The starting design was a 120-residue nanobody (VHH) directed against bacterial chloramphenicol phosphotransferase. It sat against a highly charged, largely helical part of the enzyme and made most of its contacts through CDR3. All structures and binding effects described here were computed, and none was measured. Residues are numbered sequentially along each chain, not by an antibody scheme.

Target sequence: MSGRLILVHGASSAGKSTLCRAAQRVLPAPFLYHSPDLYFRDALPPGWRDLRDGFFAAFHRTYRVFSEQGVDVISDYIIESPEAFAELTSELEGIDVFWVGLHTPLEMLEQRERARGDRPVGDARRDLETVHTFRAYDLDLDGTPPPDVNAHLLAESWQRRTGAQT

Starting nanobody: QVQLQESGGGLVQAGGSLRLSCAASGSISRFTSVDWDRQAPGKQRELVATIFNYVAPRYADSVKGRFTISRDNAKNTVYLQMNSLKPEDTAVYYCNAYERFTDTGYEEYWGQGTQVTVSS

Here is the predicted structure of the unmutated complex.
Amino acid sequence: MSGRLILVHGASSAGKSTLCRAAQRVLPAPFLYHSPDLYFRDALPPGWRDLRDGFFAAFHRTYRVFSEQGVDVISDYIIESPEAFAELTSELEGIDVFWVGLHTPLEMLEQRERARGDRPVGDARRDLETVHTFRAYDLDLDGTPPPDVNAHLLAESWQRRTGAQT
Amino acid sequence: QVQLQESGGGLVQAGGSLRLSCAASGSISRFTSVDWDRQAPGKQRELVATIFNYVAPRYADSVKGRFTISRDNAKNTVYLQMNSLKPEDTAVYYCNAYERFTDTGYEEYWGQGTQVTVSS
């Protein structure tokens, strides 16, 4: 059986990875967490800018590889452009993808950015102008509730969708 | 390693115009944003204008309607057109670029600055 994909999409600081981790604990089957950020600290060499295009091309193909091997995946992602959307969706063709939009209010996003203090602010404000414009989601979640609440909502919605498709 | 070089600064009379250039040693098409900042003597650096790939540019209130930020990807250059210059615009102008690779992975690139002096 082909592996399924839950794709959690939203602005920087929306709480996407926290939601993915919480959902892993309540989903009725094991889902592998997969994200570009897993490579961030230990795998990116000096001069990695020259690797950028190859890395994302390879990373997008991993969704297909996992699906072909029957591995269920939950992933968080920020789509930044129409070109990135087209490339990603091409690699997702034929995969059972459950698209989850995580909608966190700007004020909360900016508070979280400031609290981190480790990089320039402004990603969340910029992201909110684009990230929710590329497609409709199968599930829209308010990012304000605790991650455990949203994880249960996600798991319930996914089970209804998967049951309706069987 | 991308390097940024500003040019086009100088001395101009109030009411005049200048065009600053920020030339990159590599492609600018992947930059998430490019800012022009300025720092006057004794003051903190302030954001003047930002250009993005997919959303409208943003400007400080003090320069809206007078300054225009633009880019030419073929020339790997970002511009700041400064019209109706005032003595208060006197500062060193810096371009800086921000390139996000992942949600948490990024690079910043900084120029050395170019002096703009507006005489009354």
């Amino acid at each position: 059986m082909s592996g399924r994909l839950i794709l959690v999409h939203g602005a920087s600081s929306a709480g996407k990875s926290t939601l993915c981790r919480a959902a892993q604990r309540v989903l009725p089957a094991p889902f592998l967490y997969h994200s570009p950020d897993l490579y961030f600290r230990d795998a990116l060499p000096p001069g990695w800018r020259d690797l950028r295009d190859g890395f994302f091309a390879a990373f997008h193909r991993t969704y297909r590889v996992f699906s072909e091997q029957g591995v269920d995946v939950i992933s968080d992602y920020i789509i930044e452009s129409p070109e990135a959307f087209a490339e990603l969706t091409s690699e997702l063709e034929g995969i059972d993808v459950f698209w989850v939009g995580l909608h966190t209010p700007l004020e909360m996003l900016e508070q979280r950015e400031r609290a981190r203090g480790d990089r320039p602010v402004g990603d969340a404000r910029r992201d909110l102008e684009t990230v929710h414009t590329f497609r409709a989601y199968d599930l829209d979640l308010d990012g304000t509730p605790p991650p455990d609440v949203n994880a249960h909502l996600l798991a319930e919605s996914w089970q209804r969708r998967t049951g309706a498709q069987t | 390693q991308v390097q940024l070089q500003e040019s086009g600064g100088g001395l101009v009379q109030a009411g005049g115009s200048l065009r600053l250039s920020c030339a990159a040693s590599g492609s600018i098409s992947r930059f998430t944003s490019v800012d022009w900042d300025r720092q006057a003597p004794g003051k903190q650096r302030e954001l003047v204008a930002t250009i993005f790939n997919y959303v409208a540019p943003r400007y400080a209130d003090s320069v809206k309607g007078r300054f225009t930020i633009s880019r030419d990807n073929a020339k790997n250059t970002v511009y700041l057109q400064m019209n109706s210059l005032k003595p208060e615009d006197t500062a060193v102008y810096y371009c800086n670029a921000y390139e996000r690779f992942t949600d948490t992975g990024y690079e910043e690139y900084w120029g050395q600055g170019t002096q703009v002096t507006v005489s009354s």

In CDR3, E99 formed salt bridges with target R49 and R52, R100 with target E80, D123 and D127, and D103 with target K16 and R119. Binder F101 packed against target W48, R49 and R52, T102 and T104 hydrogen-bonded to target D37, and Y106 lay on target R119 and P120. CDR1 reached target R49, D53 and R126, while CDR2 met E80, S81, R126 and E129. This design served as the initial baseline, and each candidate was built on and compared with the best design up to that point.

The first candidate, F52I/Y54V/E99N/R100W, ranked worse and could not be placed reliably on the target. It shrank the aromatic side chains that had rested on target R126 (binder F52) and on target E80 and S81 (binder Y54). It also neutralized E99 and R100. Losing their salt bridges was a plausible cause, but the four mutations could not be separated.

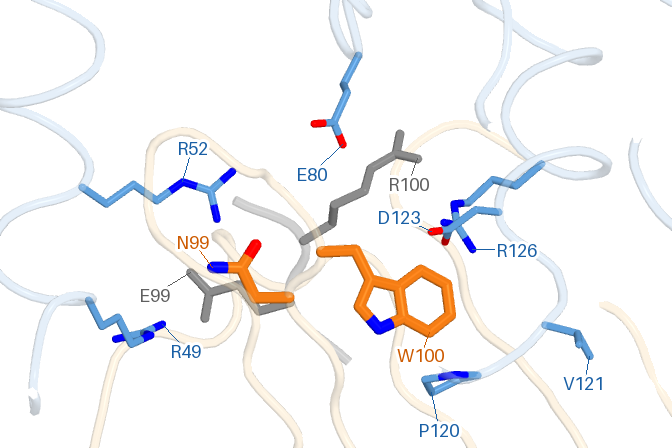
R100W and E99N are overlaid on the baseline pose near target R49, R52, E80 and D123, with old side chains in gray, new ones in orange and target residues in blue. Dashes in these pictures mark polar contacts in a single prediction; the text goes by what most predictions agree on, which may be fewer bonds.

T32I/F52Y/D103Y/Y109K was predicted to weaken binding, and its position on the enzyme was uncertain. Binder T32 and F52 had both packed on target R126, whereas Y109 had only grazed target R49. The sharpest chemical change was D103Y, which put a bulky, neutral ring where a carboxylate had engaged target S12, K16 and R119.

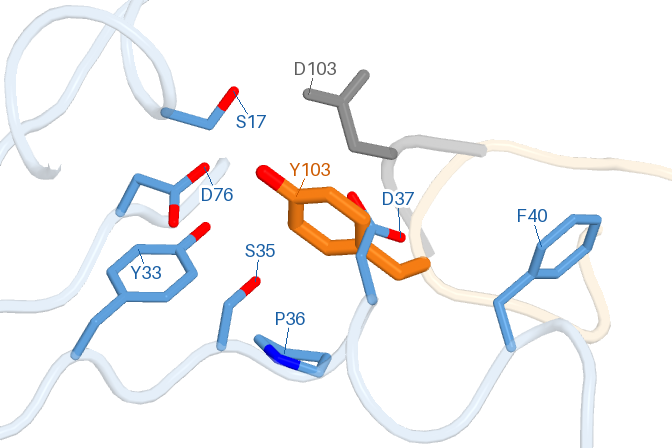
D103Y is overlaid on the baseline pose among target S17, Y33, S35, P36, D37, F40 and D76.

With Y54L/E99R/D103Y/Y109T, predicted affinity fell, and no dependable binding mode emerged. E99R reversed a charge that had paired with target R49 and R52, so repulsion would be expected there. D103Y again removed the acid facing target K16, making it a suspect in both candidates that carried it, although it was never tested alone.

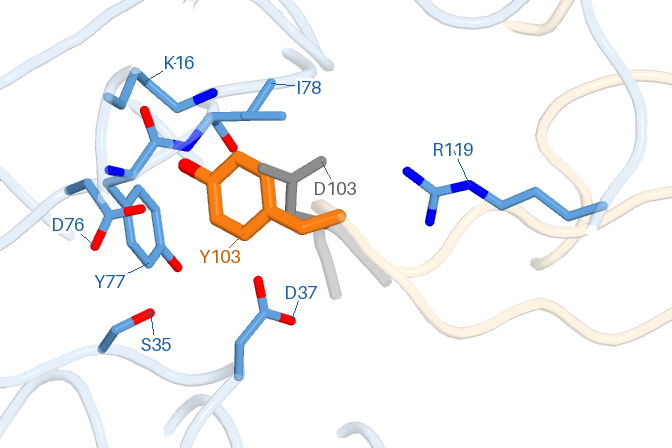
D103Y is superimposed on the baseline pose beside target K16, D37, D76, I78 and R119.

The single mutation R100Y ranked worse, leaving the complex poorly defined. The arginine had packed on target I78 and D123 while pairing with the acidic residues E80, D123 and D127. Tyrosine offers bulk and a hydroxyl but no positive charge, which suggested that this patch needed more than a large side chain.

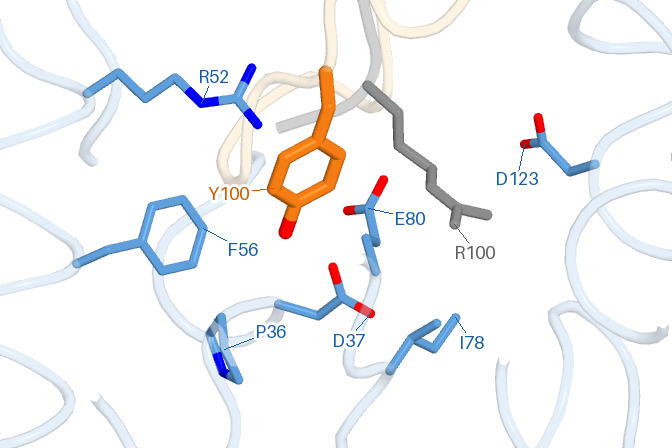
R100Y is overlaid on the baseline pose near target R52, F56, I78, E80 and D123.

R100K/D103E lowered predicted affinity and gave no trustworthy pose, although both charges were conserved. Lysine lacks the broad guanidinium group with which arginine can bridge several carboxylates, and glutamate extends one carbon farther than the aspartate that had met target K16 and R119. Either difference could have mattered.

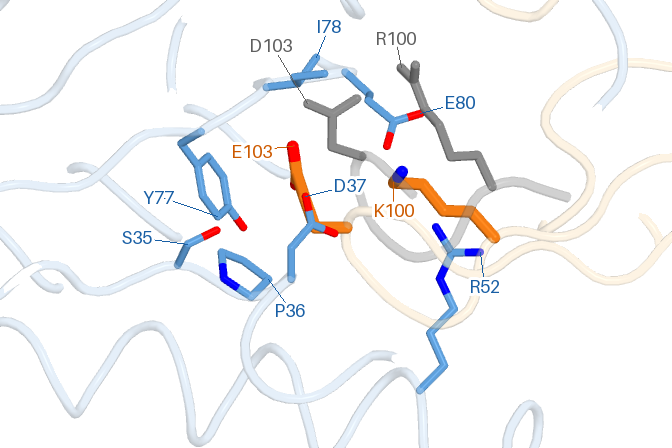
R100K and D103E are superimposed on the baseline pose with target D37, R52, Y77, I78 and E80.

Y106P was predicted to weaken binding, and the nanobody had no clear placement. The tyrosine had covered target R119 and P120 and hydrogen-bonded to the backbone of target D118. Proline probably could not supply that surface, and its constrained backbone may also have altered CDR3.

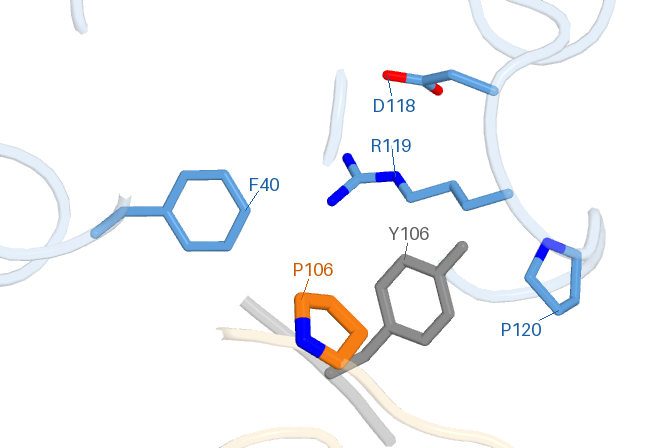
Y106P is overlaid on the baseline pose next to target F40, D118, R119 and P120.

T102M was predicted to strengthen binding and became the baseline. The threonine had touched target P36 and hydrogen-bonded to D37. Methionine gave up that bond but packed on target P36, D37, F56, Y77 and I78, apparently filling a largely hydrophobic pocket beyond the reach of a short side chain. Nearby contacts shifted too: binder F101 exchanged its packing on target R52 for P36 and L44, and binder R100 moved off target I78.

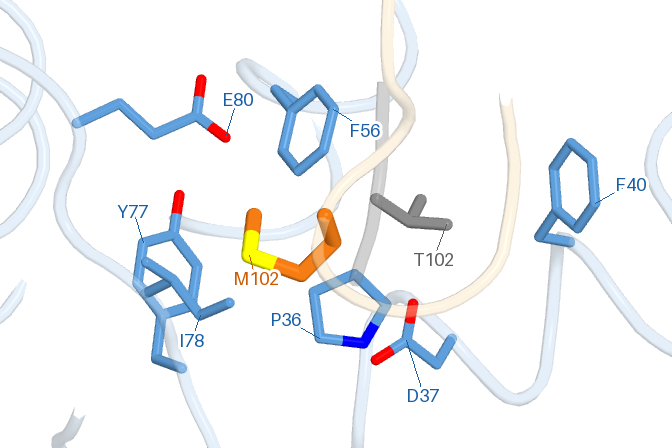
T102M is shown among target P36, D37, F40, F56, Y77, I78 and E80.

R100W, tested alone on this baseline, ranked far worse and yielded no credible complex. Like tyrosine, tryptophan could not replace the salt bridges to target E80, D123 and D127. The result supported the inference that an aromatic ring was a poor match for this acidic cluster.

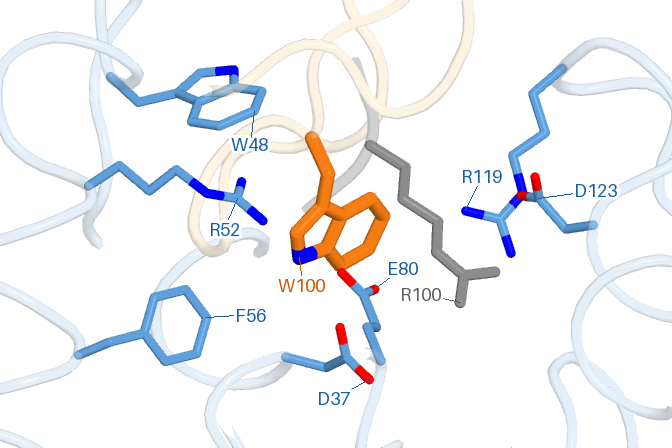
R100W is overlaid on the baseline pose near target W48, R52, E80, R119 and D123.

For R30D/F31E/T104S/G105Q, predicted affinity fell sharply and the pose was unresolved. R30D turned a salt bridge with target D53 into a likely repulsion, and F31E added an acid at a position with little target contact. T104S removed a methyl group from a residue that packed on target D37. G105Q introduced a side chain close to target F40 and R119, where glycine may have allowed a close fit. No individual effect was isolated.

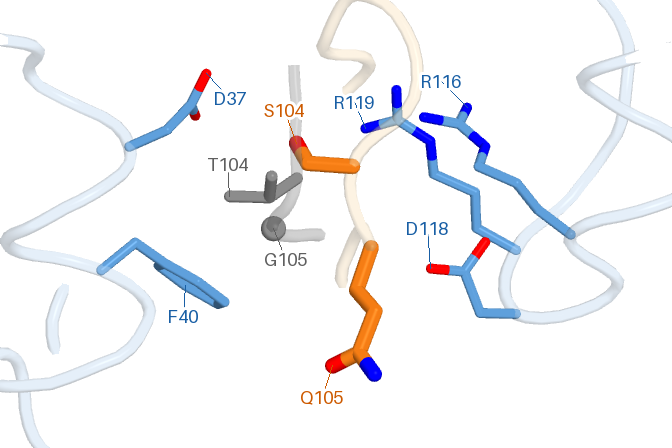
T104S and G105Q are superimposed on the baseline pose beside target D37, F40, R116, D118 and R119.

F52P/Y106F ranked better, and both mutations were carried forward. Binder P52 still packed on target R126, so that contact did not require an aromatic ring. Binder F106 lost the hydrogen bond to the backbone of target D118 but kept its packing on D118, R119 and P120, and binder M102 gained a backbone hydrogen bond to target R119. The tyrosine hydroxyl thus appeared dispensable, though the contacts did not show which mutation produced the gain.

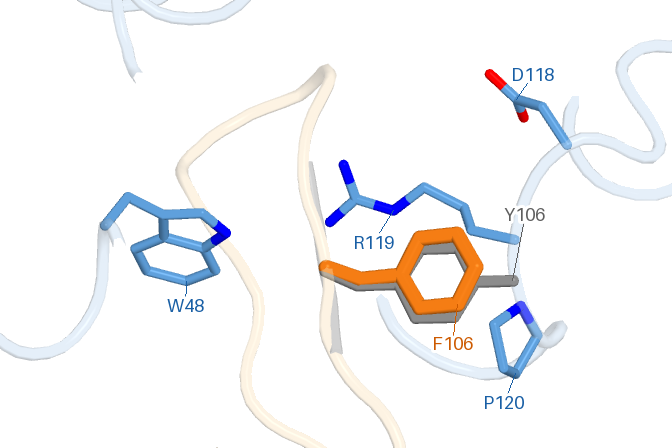
Y106F is shown with target W48, D118, R119 and P120.

A56S left predicted affinity essentially unchanged and was not retained. Alanine and serine each made only marginal contact with target E129, and the added hydroxyl found no steady partner on the target.

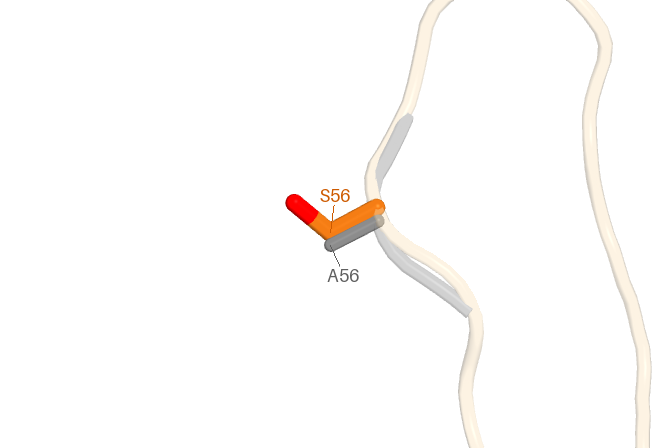
A56S is shown alone, with no target residue close enough to be drawn.

S27E/V55Q/A56S/D103E raised predicted affinity and became the baseline. In CDR2, Q55 kept valine's packing on target R126 and E129 and added hydrogen bonds to target T130 and the backbone of R126. S56 now hydrogen-bonded to target E129, perhaps because its new neighbor brought the loop closer. In CDR3, E103 kept the hydrogen bonds to target S12 and S13 and the salt bridges to K16 and R116 that aspartate had been making in the preceding baseline. It also packed on target D37 and I78 and no longer showed the close like-charge approaches to D37 and D76. In CDR1, E27 lost the backbone hydrogen bond to target R49 and barely reached that residue.

The gain could not be assigned to any one mutation. However, the tolerance of E103 here pointed to lysine as the likelier liability in R100K/D103E, with the caveat that the baselines differed.

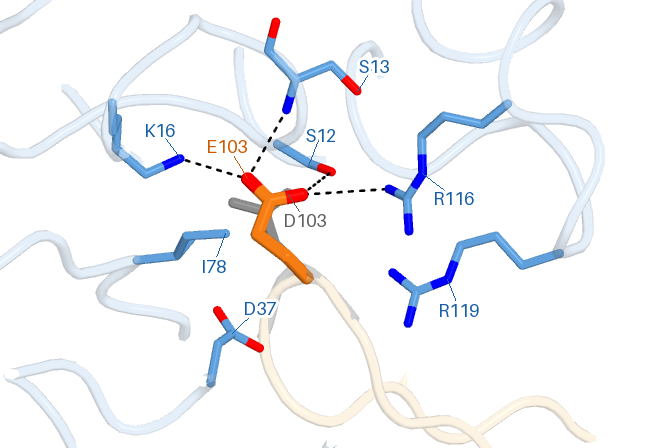
D103E is shown among target S12, S13, K16, D37, I78, R116 and R119.

F106G was predicted to weaken binding greatly. Removing the ring eliminated this position's packing on target R119 and P120, and a new contact between binder E108 and target P120 did not compensate. Binder E99 also lost its salt bridge to target R52, and E103 its hydrogen bond to target S12, suggesting that the ring helped hold the rest of CDR3 in place.

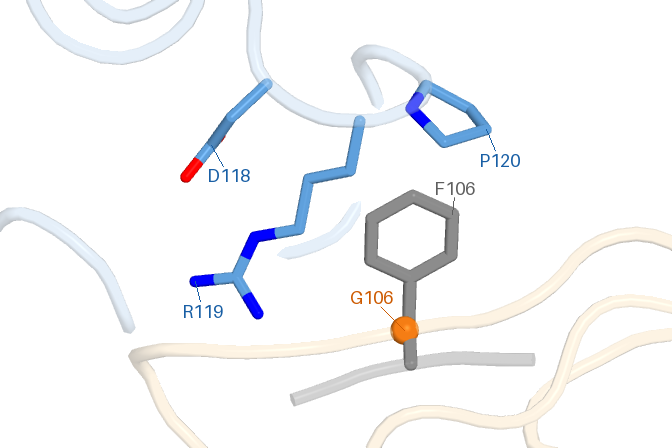
F106G is shown next to target D118, R119 and P120.

M102V produced a large fall in predicted affinity. Valine packed on target P36, D37, F40 and F56 but lacked methionine's contacts with Y77 and I78 and its backbone hydrogen bond to R119. Binder E103 also lost its backbone hydrogen bond to target R116 and came unfavorably close to the charge of D37. Valine is short and branched like the original threonine, so this site seemed to need reach as well as hydrophobicity.

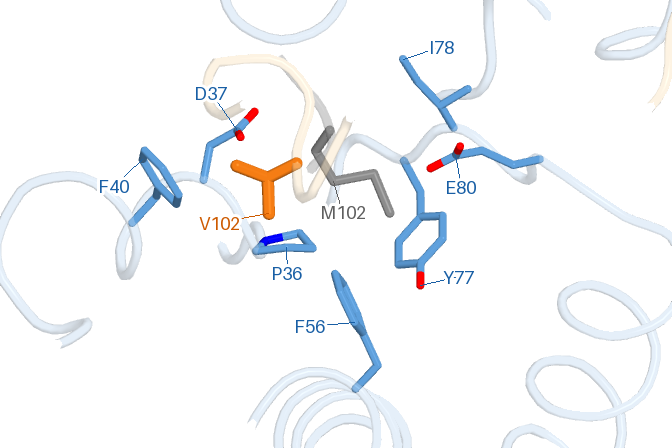
M102V is shown among target P36, D37, F40, F56, Y77, I78 and E80.

F106L ranked far worse, and no well-supported pose was obtained. Leucine is hydrophobic but lacks the flat face that phenylalanine had laid on target R119 and P120. Together with the proline and glycine results, this suggested a preference for an aromatic ring.

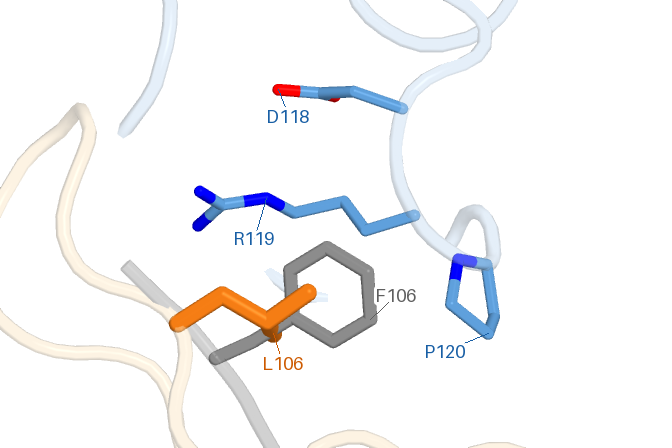
F106L is overlaid on the baseline pose beside target D118, R119 and P120.

The best design overall was S27E/F52P/V55Q/A56S/T102M/D103E/Y106F. It ranked far better than the starting nanobody, although its predicted interface carried only moderate confidence.

Final nanobody: QVQLQESGGGLVQAGGSLRLSCAASGEISRFTSVDWDRQAPGKQRELVATIPNYQSPRYADSVKGRFTISRDNAKNTVYLQMNSLKPEDTAVYYCNAYERFMETGFEEYWGQGTQVTVSS

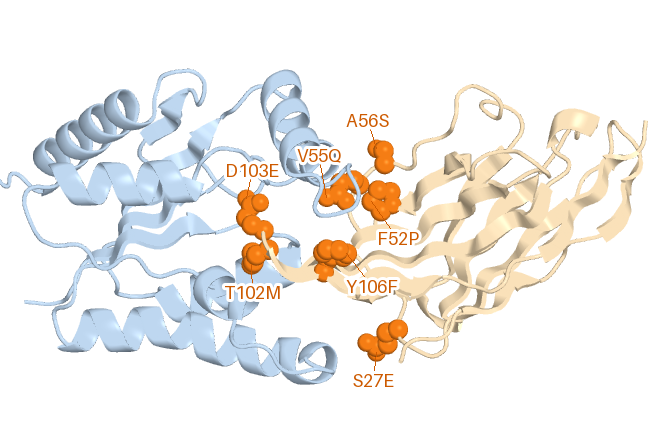
The whole final complex is shown with the target in pale blue, the binder in pale orange and the side chains that differ from the start as orange spheres.

For this target, the predictions favored a binder anchored through CDR3, with the clearest evidence at three positions. They favored arginine at binder position 100 against target E80, D123 and D127, a long hydrophobic side chain such as methionine at 102 reaching target F56, Y77 and I78, and an aromatic ring at 106 over target R119 and P120. Less direct evidence, from combined mutations, supported acids at binder position 99, facing target R49 and R52, and at 103, facing target K16 and R116. The same held for polar residues at binder positions 55 and 56, near target E129 and T130, although serine at 56 made no predicted difference alone. The predictions argued against aromatic residues at 100, short branched side chains at 102 and nonaromatic residues at 106, and more tentatively against lysine at 100 or removing or reversing the charges at 30, 99 and 103.